A binder for this site on a tail protein from Pseudomonadota faces two kinds of chemistry at once. The helical surface is rich in alanine and glycine, which offer little for a side chain to grip, while the charged and polar groups around it are costly to bury without partners. All structures and binding outcomes described here are computed, not measured.

Target sequence: MNNDTQNSAIIELDEPIKRGDNFITSLTVRKPKAGALRGISLIELANLNVSALQIVLPRITEPTLTAHDIANMDPADLLAVGAEVAGFLASKADRLSVSPAK

Starting binder sequence: SDEDDDEDSAAARARRRALLRQFIVDIHKLMEESEENGESPETQIRKLERIFNRIMRKAGEADRDLFTALYAVRVRVIRAQ

Predicted structure:
Amino acid sequence: MNNDTQNSAIIELDEPIKRGDNFITSLTVRKPKAGALRGISLIELANLNVSALQIVLPRITEPTLTAHDIANMDPADLLAVGAEVAGFLASKADRLSVSPAK
Amino acid sequence: SDEDDDEDSAAARARRRALLRQFIVDIHKLMEESEENGESPETQIRKLERIFNRIMRKAGEADRDLFTALYAVRVRVIRAQ
């Protein structure tokens, strides 16, 4: 598919997040724009640092997650979500410069 | 979609998450070893390429873009340090 149209990712949660009487079972994570990245080390975000994810995810998730939600999130779910965020940091030039596997 | 599509999607997600976990764990081990041994960026990238190639041989078509993006970002991190 056309990579230029990927501006969000949908993640199904292995462990739904309780929200009142309801549960969040999936998240949409939007590609962060520069404003959403303020105050965040991009290297720590690329490393999937939990503190960096706790700052950025509330800005780019639907439904909106809190830092508390993220701190109590299933580790496998957090890894999956964090990977999508880190992947958004790759530019088209970065992706085009990757050599094919040998 | 019907039940067969949902089961295929769940299995694909589980495989994607397993490969993602393997990739991230292997990268963290690489970075720990590199720090401990004082390895050059060139050595780190060579090791990273081997990890990436192993993951890509297992990855489904739909997952390749994500793994490629994560690899590219990691190369940039290594070169910046």

The starting design, an 81-residue minibinder with three helices, is the first lead. On its first helix, Leu20 and Ile24 cover target Leu48, Leu79 and Ala83, while Arg16 and Arg17 pair with acidic side chains. Its third helix runs along the target from Ala83 to Val98 and also reaches Ala46 and Asn47. Each variant is made from the current lead and compared with it.

## Variant 1

Binding after Arg16Tyr, Ile24Met and Tyr71Lys is predicted to be much weaker. In the lead, Arg16 forms a salt bridge with target Glu84, Ile24 rests against Leu48 and Leu79, and Tyr71 meets Val98. The variant cannot be placed reliably on the target, so the loss cannot be traced to one swap.

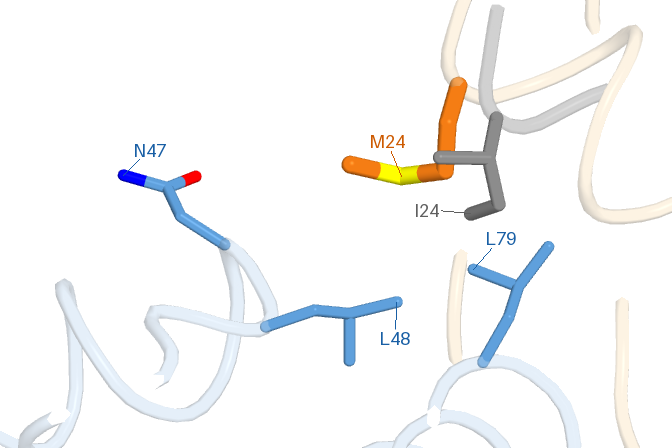
Ile24Met is overlaid on the earlier pose near target Asn47, Leu48 and Leu79, with the old side chain gray, the new one orange and target residues blue. Dashes in these pictures mark polar contacts in a single prediction; some don't hold up in repeat predictions, and the text doesn't count them.

## Variant 2

If Arg13Gln, Leu20Met and Arg21Lys are made, binding is likely to be far poorer. All lie on the first helix, where Arg13 touches target Glu12, Leu20 covers Leu79 and Ala83, and Arg21 leans on Leu79. No dependable binding geometry emerges. Since methionine preserves hydrophobicity and lysine preserves charge, side-chain shape or the loss of Arg13 may be responsible.

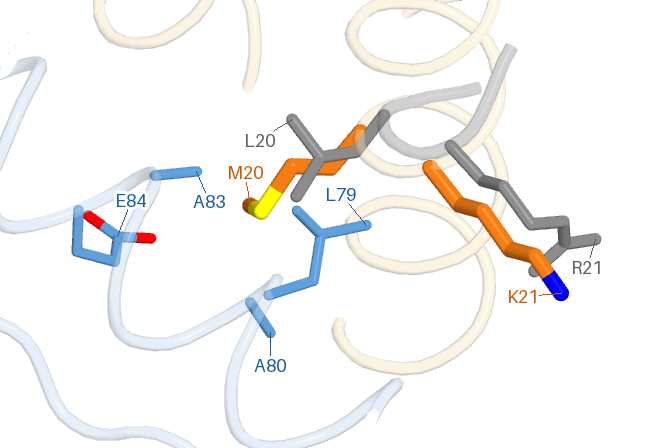
Leu20Met and Arg21Lys are shown with target Leu79, Ala80, Ala83 and Glu84.

## Variant 3

Relative to the current lead, Arg13Asn and Ala69Glu greatly weaken the predicted association. Arg13 originally lies against target Glu12, and Ala69, on the third helix, against Gly87. A carboxylate beside glycine could lose water without gaining a partner, although the modelled complex is too uncertain to confirm this.

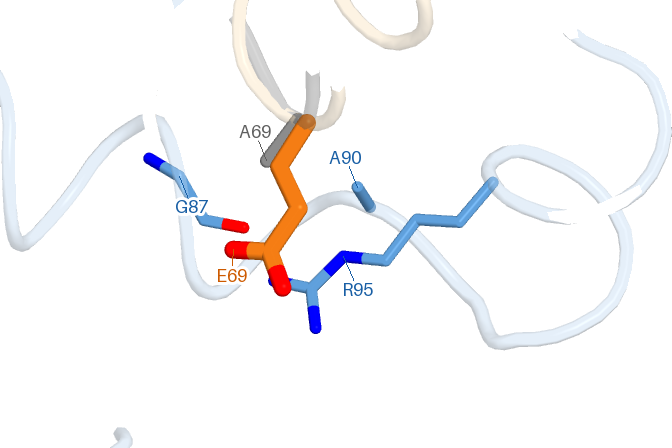
Ala69Glu is overlaid on the earlier pose beside target Gly87, Ala90 and Arg95.

## Variant 4

Binding after Leu20Glu, Asp65Glu, Ala72Lys and Arg74Ser is computed to be much weaker. The swaps put a charge where leucine covers target Leu79 and Ala83, enlarge the residue facing Asp94, and remove the arginine that hydrogen-bonds to Asn47. Binder Asp65 has no stable contact to lose. The new contacts are unresolved, but an acid on the nonpolar patch is a plausible liability.

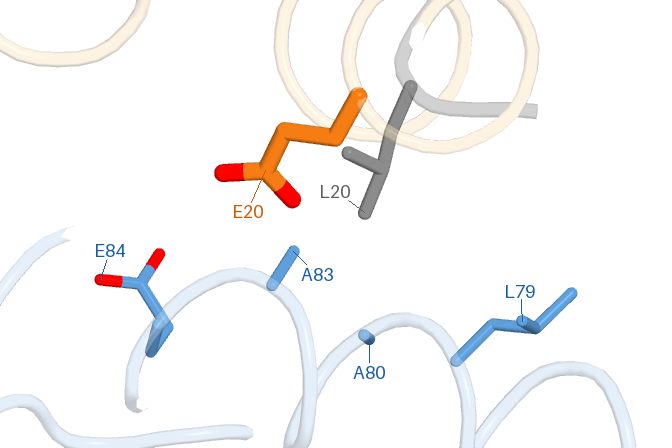
Leu20Glu is shown with target Leu79, Ala80, Ala83 and Glu84.

## Variant 5

If Leu66Lys, Ala69Arg and Ala72Val are made on the third helix, binding is expected to be better. Lys66 turns a simple contact with target Glu84 into a salt bridge. Arg69 extends beyond target Gly87 to Ala90 and Arg95, and Val72 adds those same residues to its contact with Asp94. Charge pairing and broader packing apparently outweigh the closeness of binder Arg69 to the like charge of target Arg95. All three swaps are carried forward in the new lead.

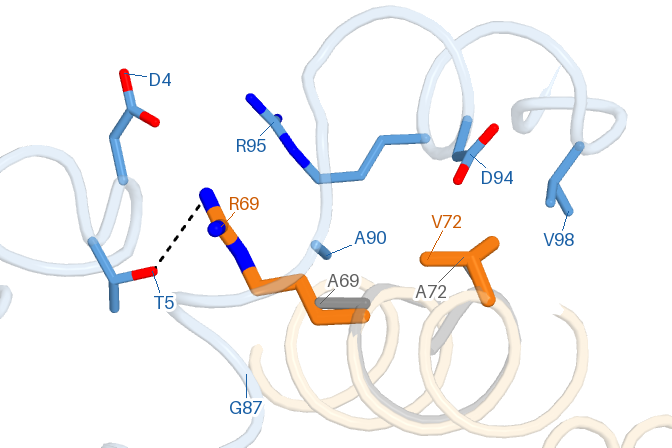
Ala69Arg and Ala72Val are shown with target Gly87, Ala90, Asp94 and Arg95.

## Variant 6

Relative to the current lead, Asp4Glu, Arg69Lys, Tyr71Val and Val73Phe sharply weaken the modelled association. Lys69 pairs with the target's Asp4 but leaves Ala90 and Arg95, and Phe73 trades Ala90 for Ala86. Binder positions 52, 68 and 71 all lose target Val98, and Leu70 loses Ala86. Gains elsewhere, including a hydrogen bond from binder His28 to the target's Asn47 backbone, seem insufficient to offset this disturbed packing.

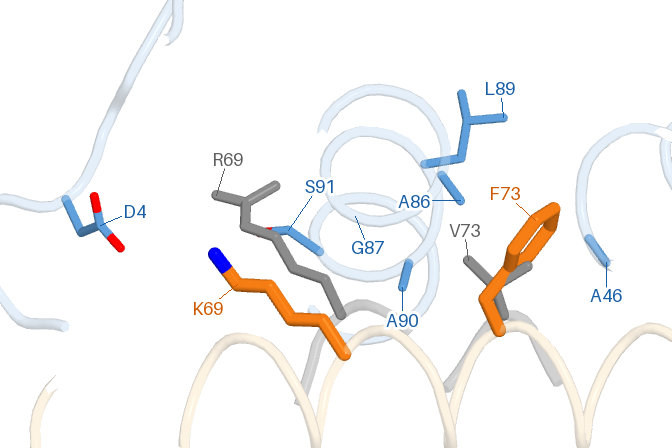
Val73Phe and Arg69Lys are shown with target Asp4, Ala46, Ala86, Gly87 and Leu89.

## Variant 7

Binding after Asp2Tyr, Asp4Ser, Arg21Met and Arg69Leu is predicted to be far weaker. The first two positions stay off the interface. Met21 contacts target Ala76 and Leu79, and Leu69 exchanges Gly87 for Val98. Binder Asp65 gains target Val98 and Ser99, while Phe52 and Tyr71 lose Val98 and Val72 loses Ala90. This rearrangement may be costly, but the contacts do not clearly explain so large a drop.

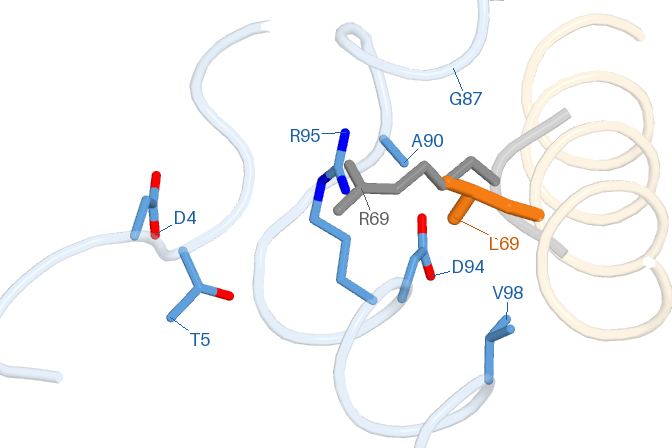
Arg69Leu is shown with target Gly87, Ala90, Arg95 and Val98.

## Variant 8

If Ile24Leu and Arg69Leu are made, binding is likely to be much poorer. One swap moves a side-chain branch beside target Leu48 and Leu79, and the other removes the long arginine spanning Gly87, Ala90 and Arg95. No credible bound arrangement results. Leu69 is shared with the previous variant, which casts suspicion on it without isolating it.

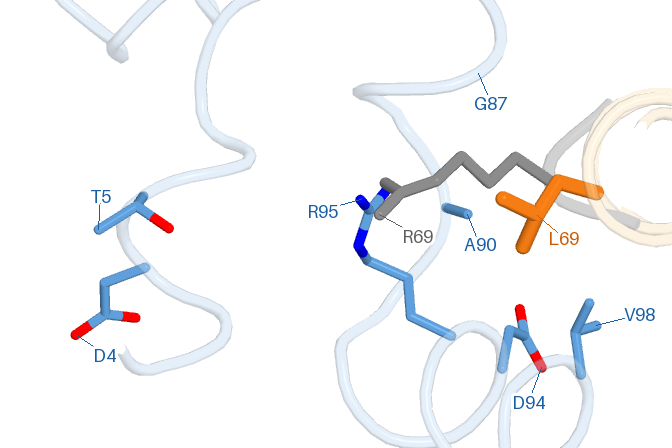
Arg69Leu appears beside target Gly87, Ala90, Asp94 and Arg95.

## Variant 9

Relative to the current lead, Leu20Tyr and Thr68Val weaken the computed association. Tyr20 keeps target Ala83 and hydrogen-bonds to Glu84, but gives up Ala80. Val68 adds target Arg95 to its contact with Val98, while binder Leu70 loses Ala86. The aromatic ring may be too bulky for the helices to settle on this shallow surface.

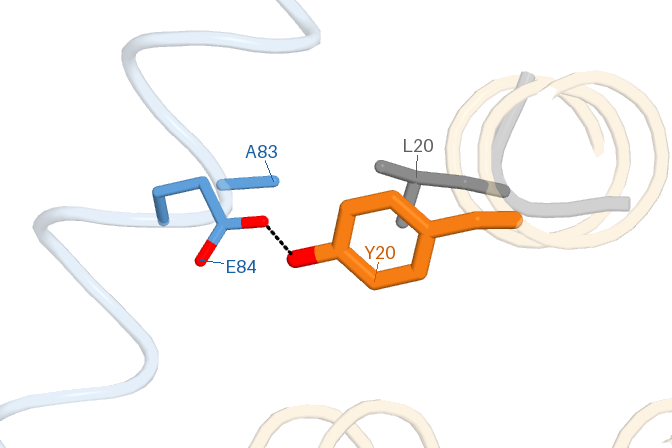
Leu20Tyr is shown with target Ala83 and Glu84, the old binder overlaid on the new pose.

## Variant 10

Binding after Glu7Asn, Thr68Val, Arg69Gln and Arg74Gln is expected to be weaker. Position 7 is off the interface, Val68 again adds target Arg95, and Gln69 keeps the packing partners of arginine without its like charge. Gln74 only grazes target Ala46 and Asn47, so the lost hydrogen bond to Asn47 may contribute.

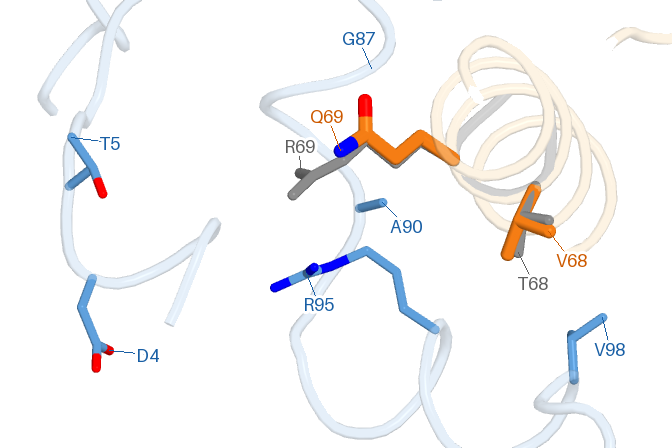
Arg69Gln and Thr68Val are shown with target Gly87, Ala90, Arg95 and Val98.

## Variant 11

If Glu7Pro, Arg17Gln, Leu20Val and Val77Ile are made, binding is predicted to be poorer. Gln17 keeps the hydrogen bond to the target's Glu12 backbone and touches Ile11, but forfeits the salt bridges with Asp14 and Asp77. The shorter Val20 hardly reaches target Ala83. These losses probably outweigh the gains, which include Ile77 against target Ala46 and a salt bridge from binder Arg13 to Glu12.

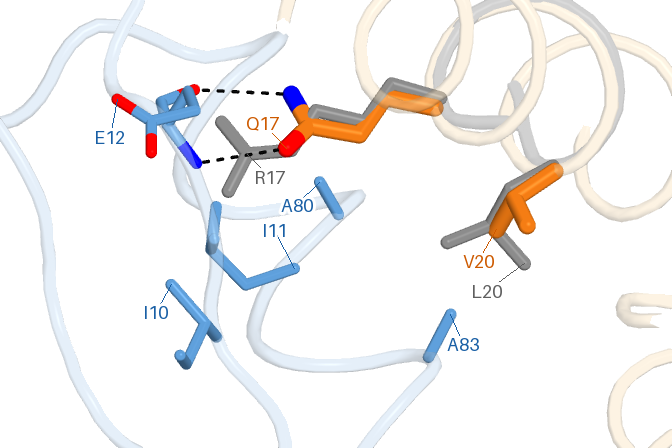
Arg17Gln and Leu20Val are shown with target Ile11, Glu12, Ala80 and Ala83, the old binder overlaid on the new pose.

## Variant 12

Relative to the current lead, Glu7Pro, Val72Pro and Arg74Gln greatly weaken the predicted association. In the lead, Val72 sits against target Ala90, Asp94 and Arg95, and Arg74 bonds to Asn47. The variant has no well-defined placement. Proline lacks the amide hydrogen that a helix needs, so at position 72 it could distort a main binding surface.

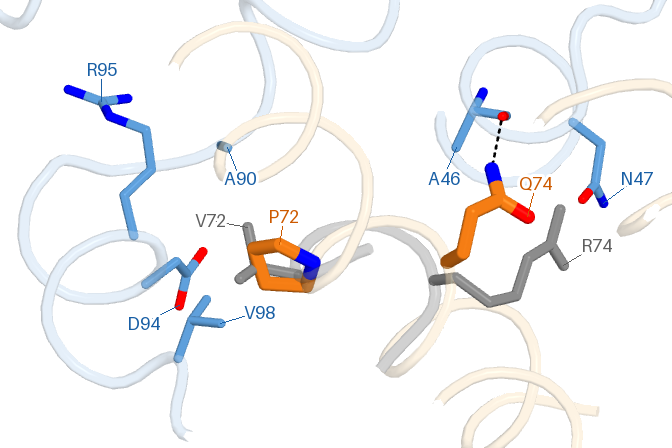
Val72Pro and Arg74Gln are shown with target Ala46, Asn47, Ala90, Asp94 and Arg95.

## Variant 13

Binding after Asp8Asn, Met31Gln, Ile55Thr and Arg74Gln is computed to be stronger. Gln31, on the first helix, hydrogen-bonds to target Asn47, where methionine makes no lasting contact. Gln74 retains the bond to Asn47 and adds one to the backbone of target Ala46. Positions 8 and 55 remain off the interface.

Amides can both donate and accept hydrogen bonds, which suits an asparagine partner. Because Gln74 forms no such bonds in variant 10, it may depend on Gln31, although no variant tests that pair alone. All four swaps pass into the new lead.

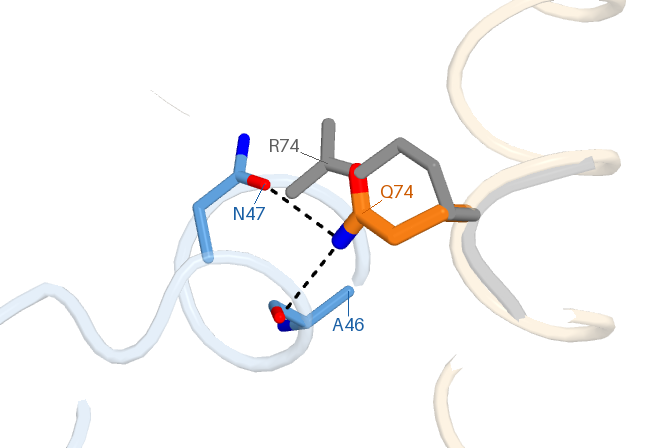
Arg74Gln is shown with target Ala46 and Asn47.

## Variant 14

If Arg76Lys and Val77Ile are made, binding is expected to be comparable. Lys76 preserves the salt bridge with target Asp94, and Ile77, like valine, only brushes Ile43, Ala46 and Asn47. Binder Gln74 loses its backbone hydrogen bond without evident net cost. Either cation appears adequate at position 76, and the lead is unchanged.

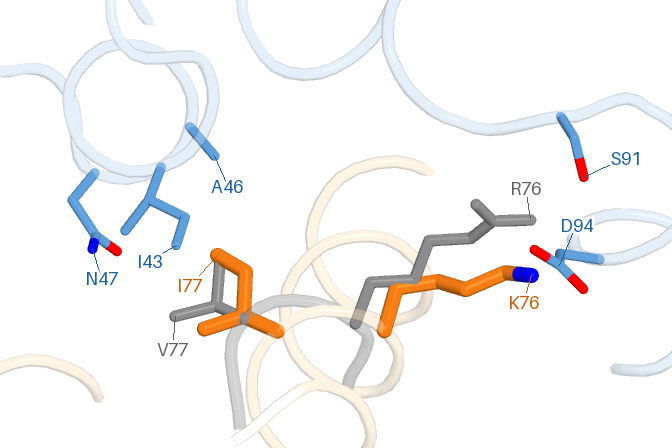
Val77Ile and Arg76Lys are shown with target Ile43, Ala46, Asn47 and Asp94.

## Variant 15

Relative to the current lead, Asp65Ser, Val72Ser, Arg76Ser and Ala80Leu weaken the modelled association. In this lead, Asp65 pairs with target Arg95 and Arg76 with Asp94, and serine sustains neither bridge. Ser72 retains only marginal contact with target Ala90 and Asp94, while Leu80 finds no stable partner. The third helix probably suffers from losing charge pairing and packing together.

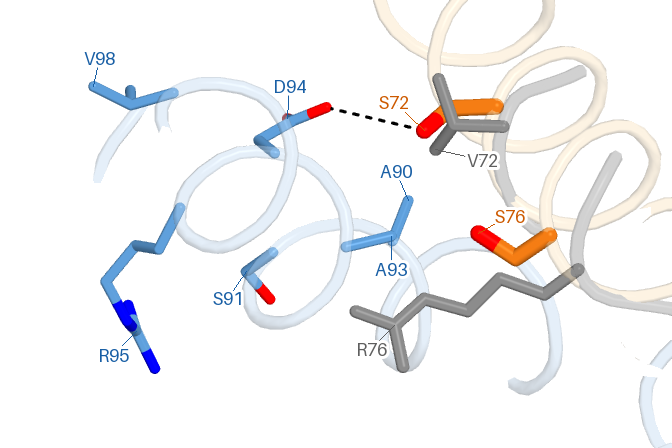
Val72Ser and Arg76Ser are shown with target Ala90, Asp94 and Arg95.

## Variant 16

Binding after Arg16Tyr and Arg64Gln is predicted to be stronger. Arg16 no longer holds its original salt bridge in the current lead, and Tyr16 merely skims target Ala83 and Glu84. Position 64 has no persistent contact before or after, so the contacts do not explain the gain. Both swaps are carried forward. Arg16Tyr also occurs in variant 1, suggesting that the loss there reflects its companion swaps or the bridge then present.

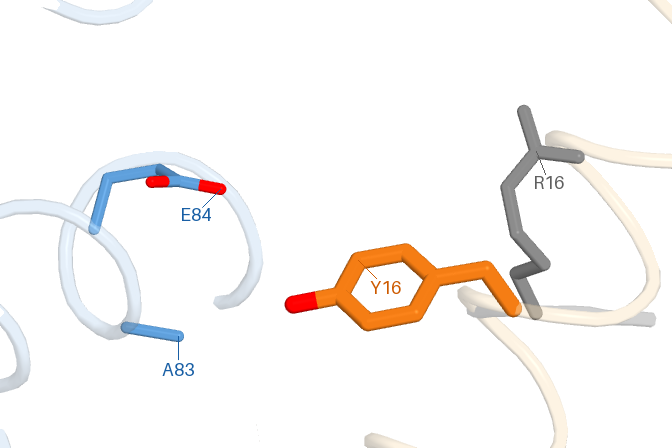
Arg16Tyr is shown with target Ala83 and Glu84.

## Variant 17

If Pro41Lys and Glu42Ala are made, binding is expected to be about the same. Both positions lie on the second helix and engage the target in neither design, which probably explains their tolerance of a shift in charge. Neither swap is retained.

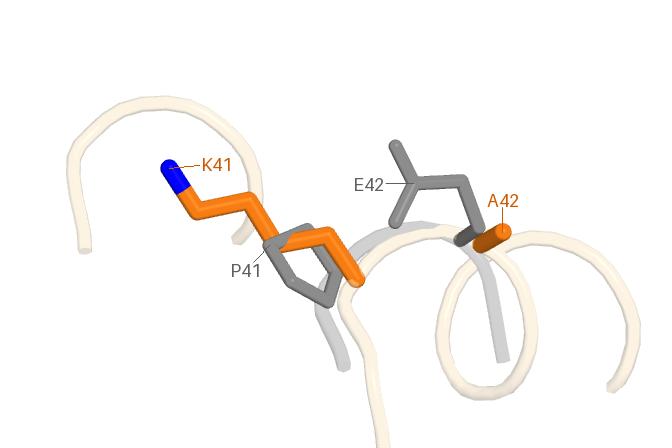
Pro41Lys and Glu42Ala are shown with no target residue near enough to draw.

## The resulting design

The best design overall is variant 16, which is predicted to bind far better than the start and has a confidently modelled interface. It combines Leu66Lys, Ala69Arg and Ala72Val with Asp8Asn, Met31Gln, Ile55Thr and Arg74Gln, followed by Arg16Tyr and Arg64Gln.

Final binder sequence: SDEDDDENSAAARARYRALLRQFIVDIHKLQEESEENGESPETQIRKLERIFNRTMRKAGEADQDKFTRLYVVQVRVIRAQ

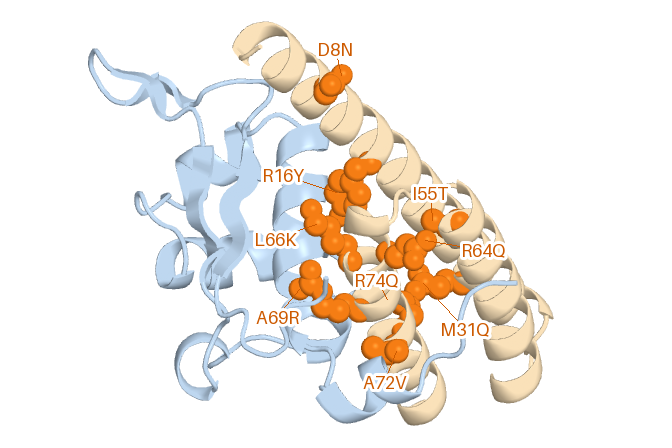
The final complex is shown with the target pale blue, the binder pale orange and side chains that differ from the start as orange spheres.

Because the swaps come in groups, preferences at single positions are inferences. On the binder's first helix, the predictions favor arginine at 17 for target Asp14 and Asp77, and medium-sized aliphatic residues, Leu20 and Ile24, for the patch around Leu79. Glutamines at 31 and 74 together suit target Asn47.

On the third helix, they favor compact nonpolar side chains at 70, 72 and 73 over the alanine-rich surface, with a long arginine at 69 lying across target Gly87 and Ala90. Cations at 66 and 76 complement target Glu84 and Asp94, while binder Phe52, Thr68 and Tyr71 gather around target Val98.

The predictions disfavor combinations that replace Leu20 or Ile24, put glutamate or leucine at 69, place proline at 72, enlarge Val73, or strip the charge from 17 or 76. Overall, they favor close, modestly sized packing at the center of the site, with matched charges and amides around its edge.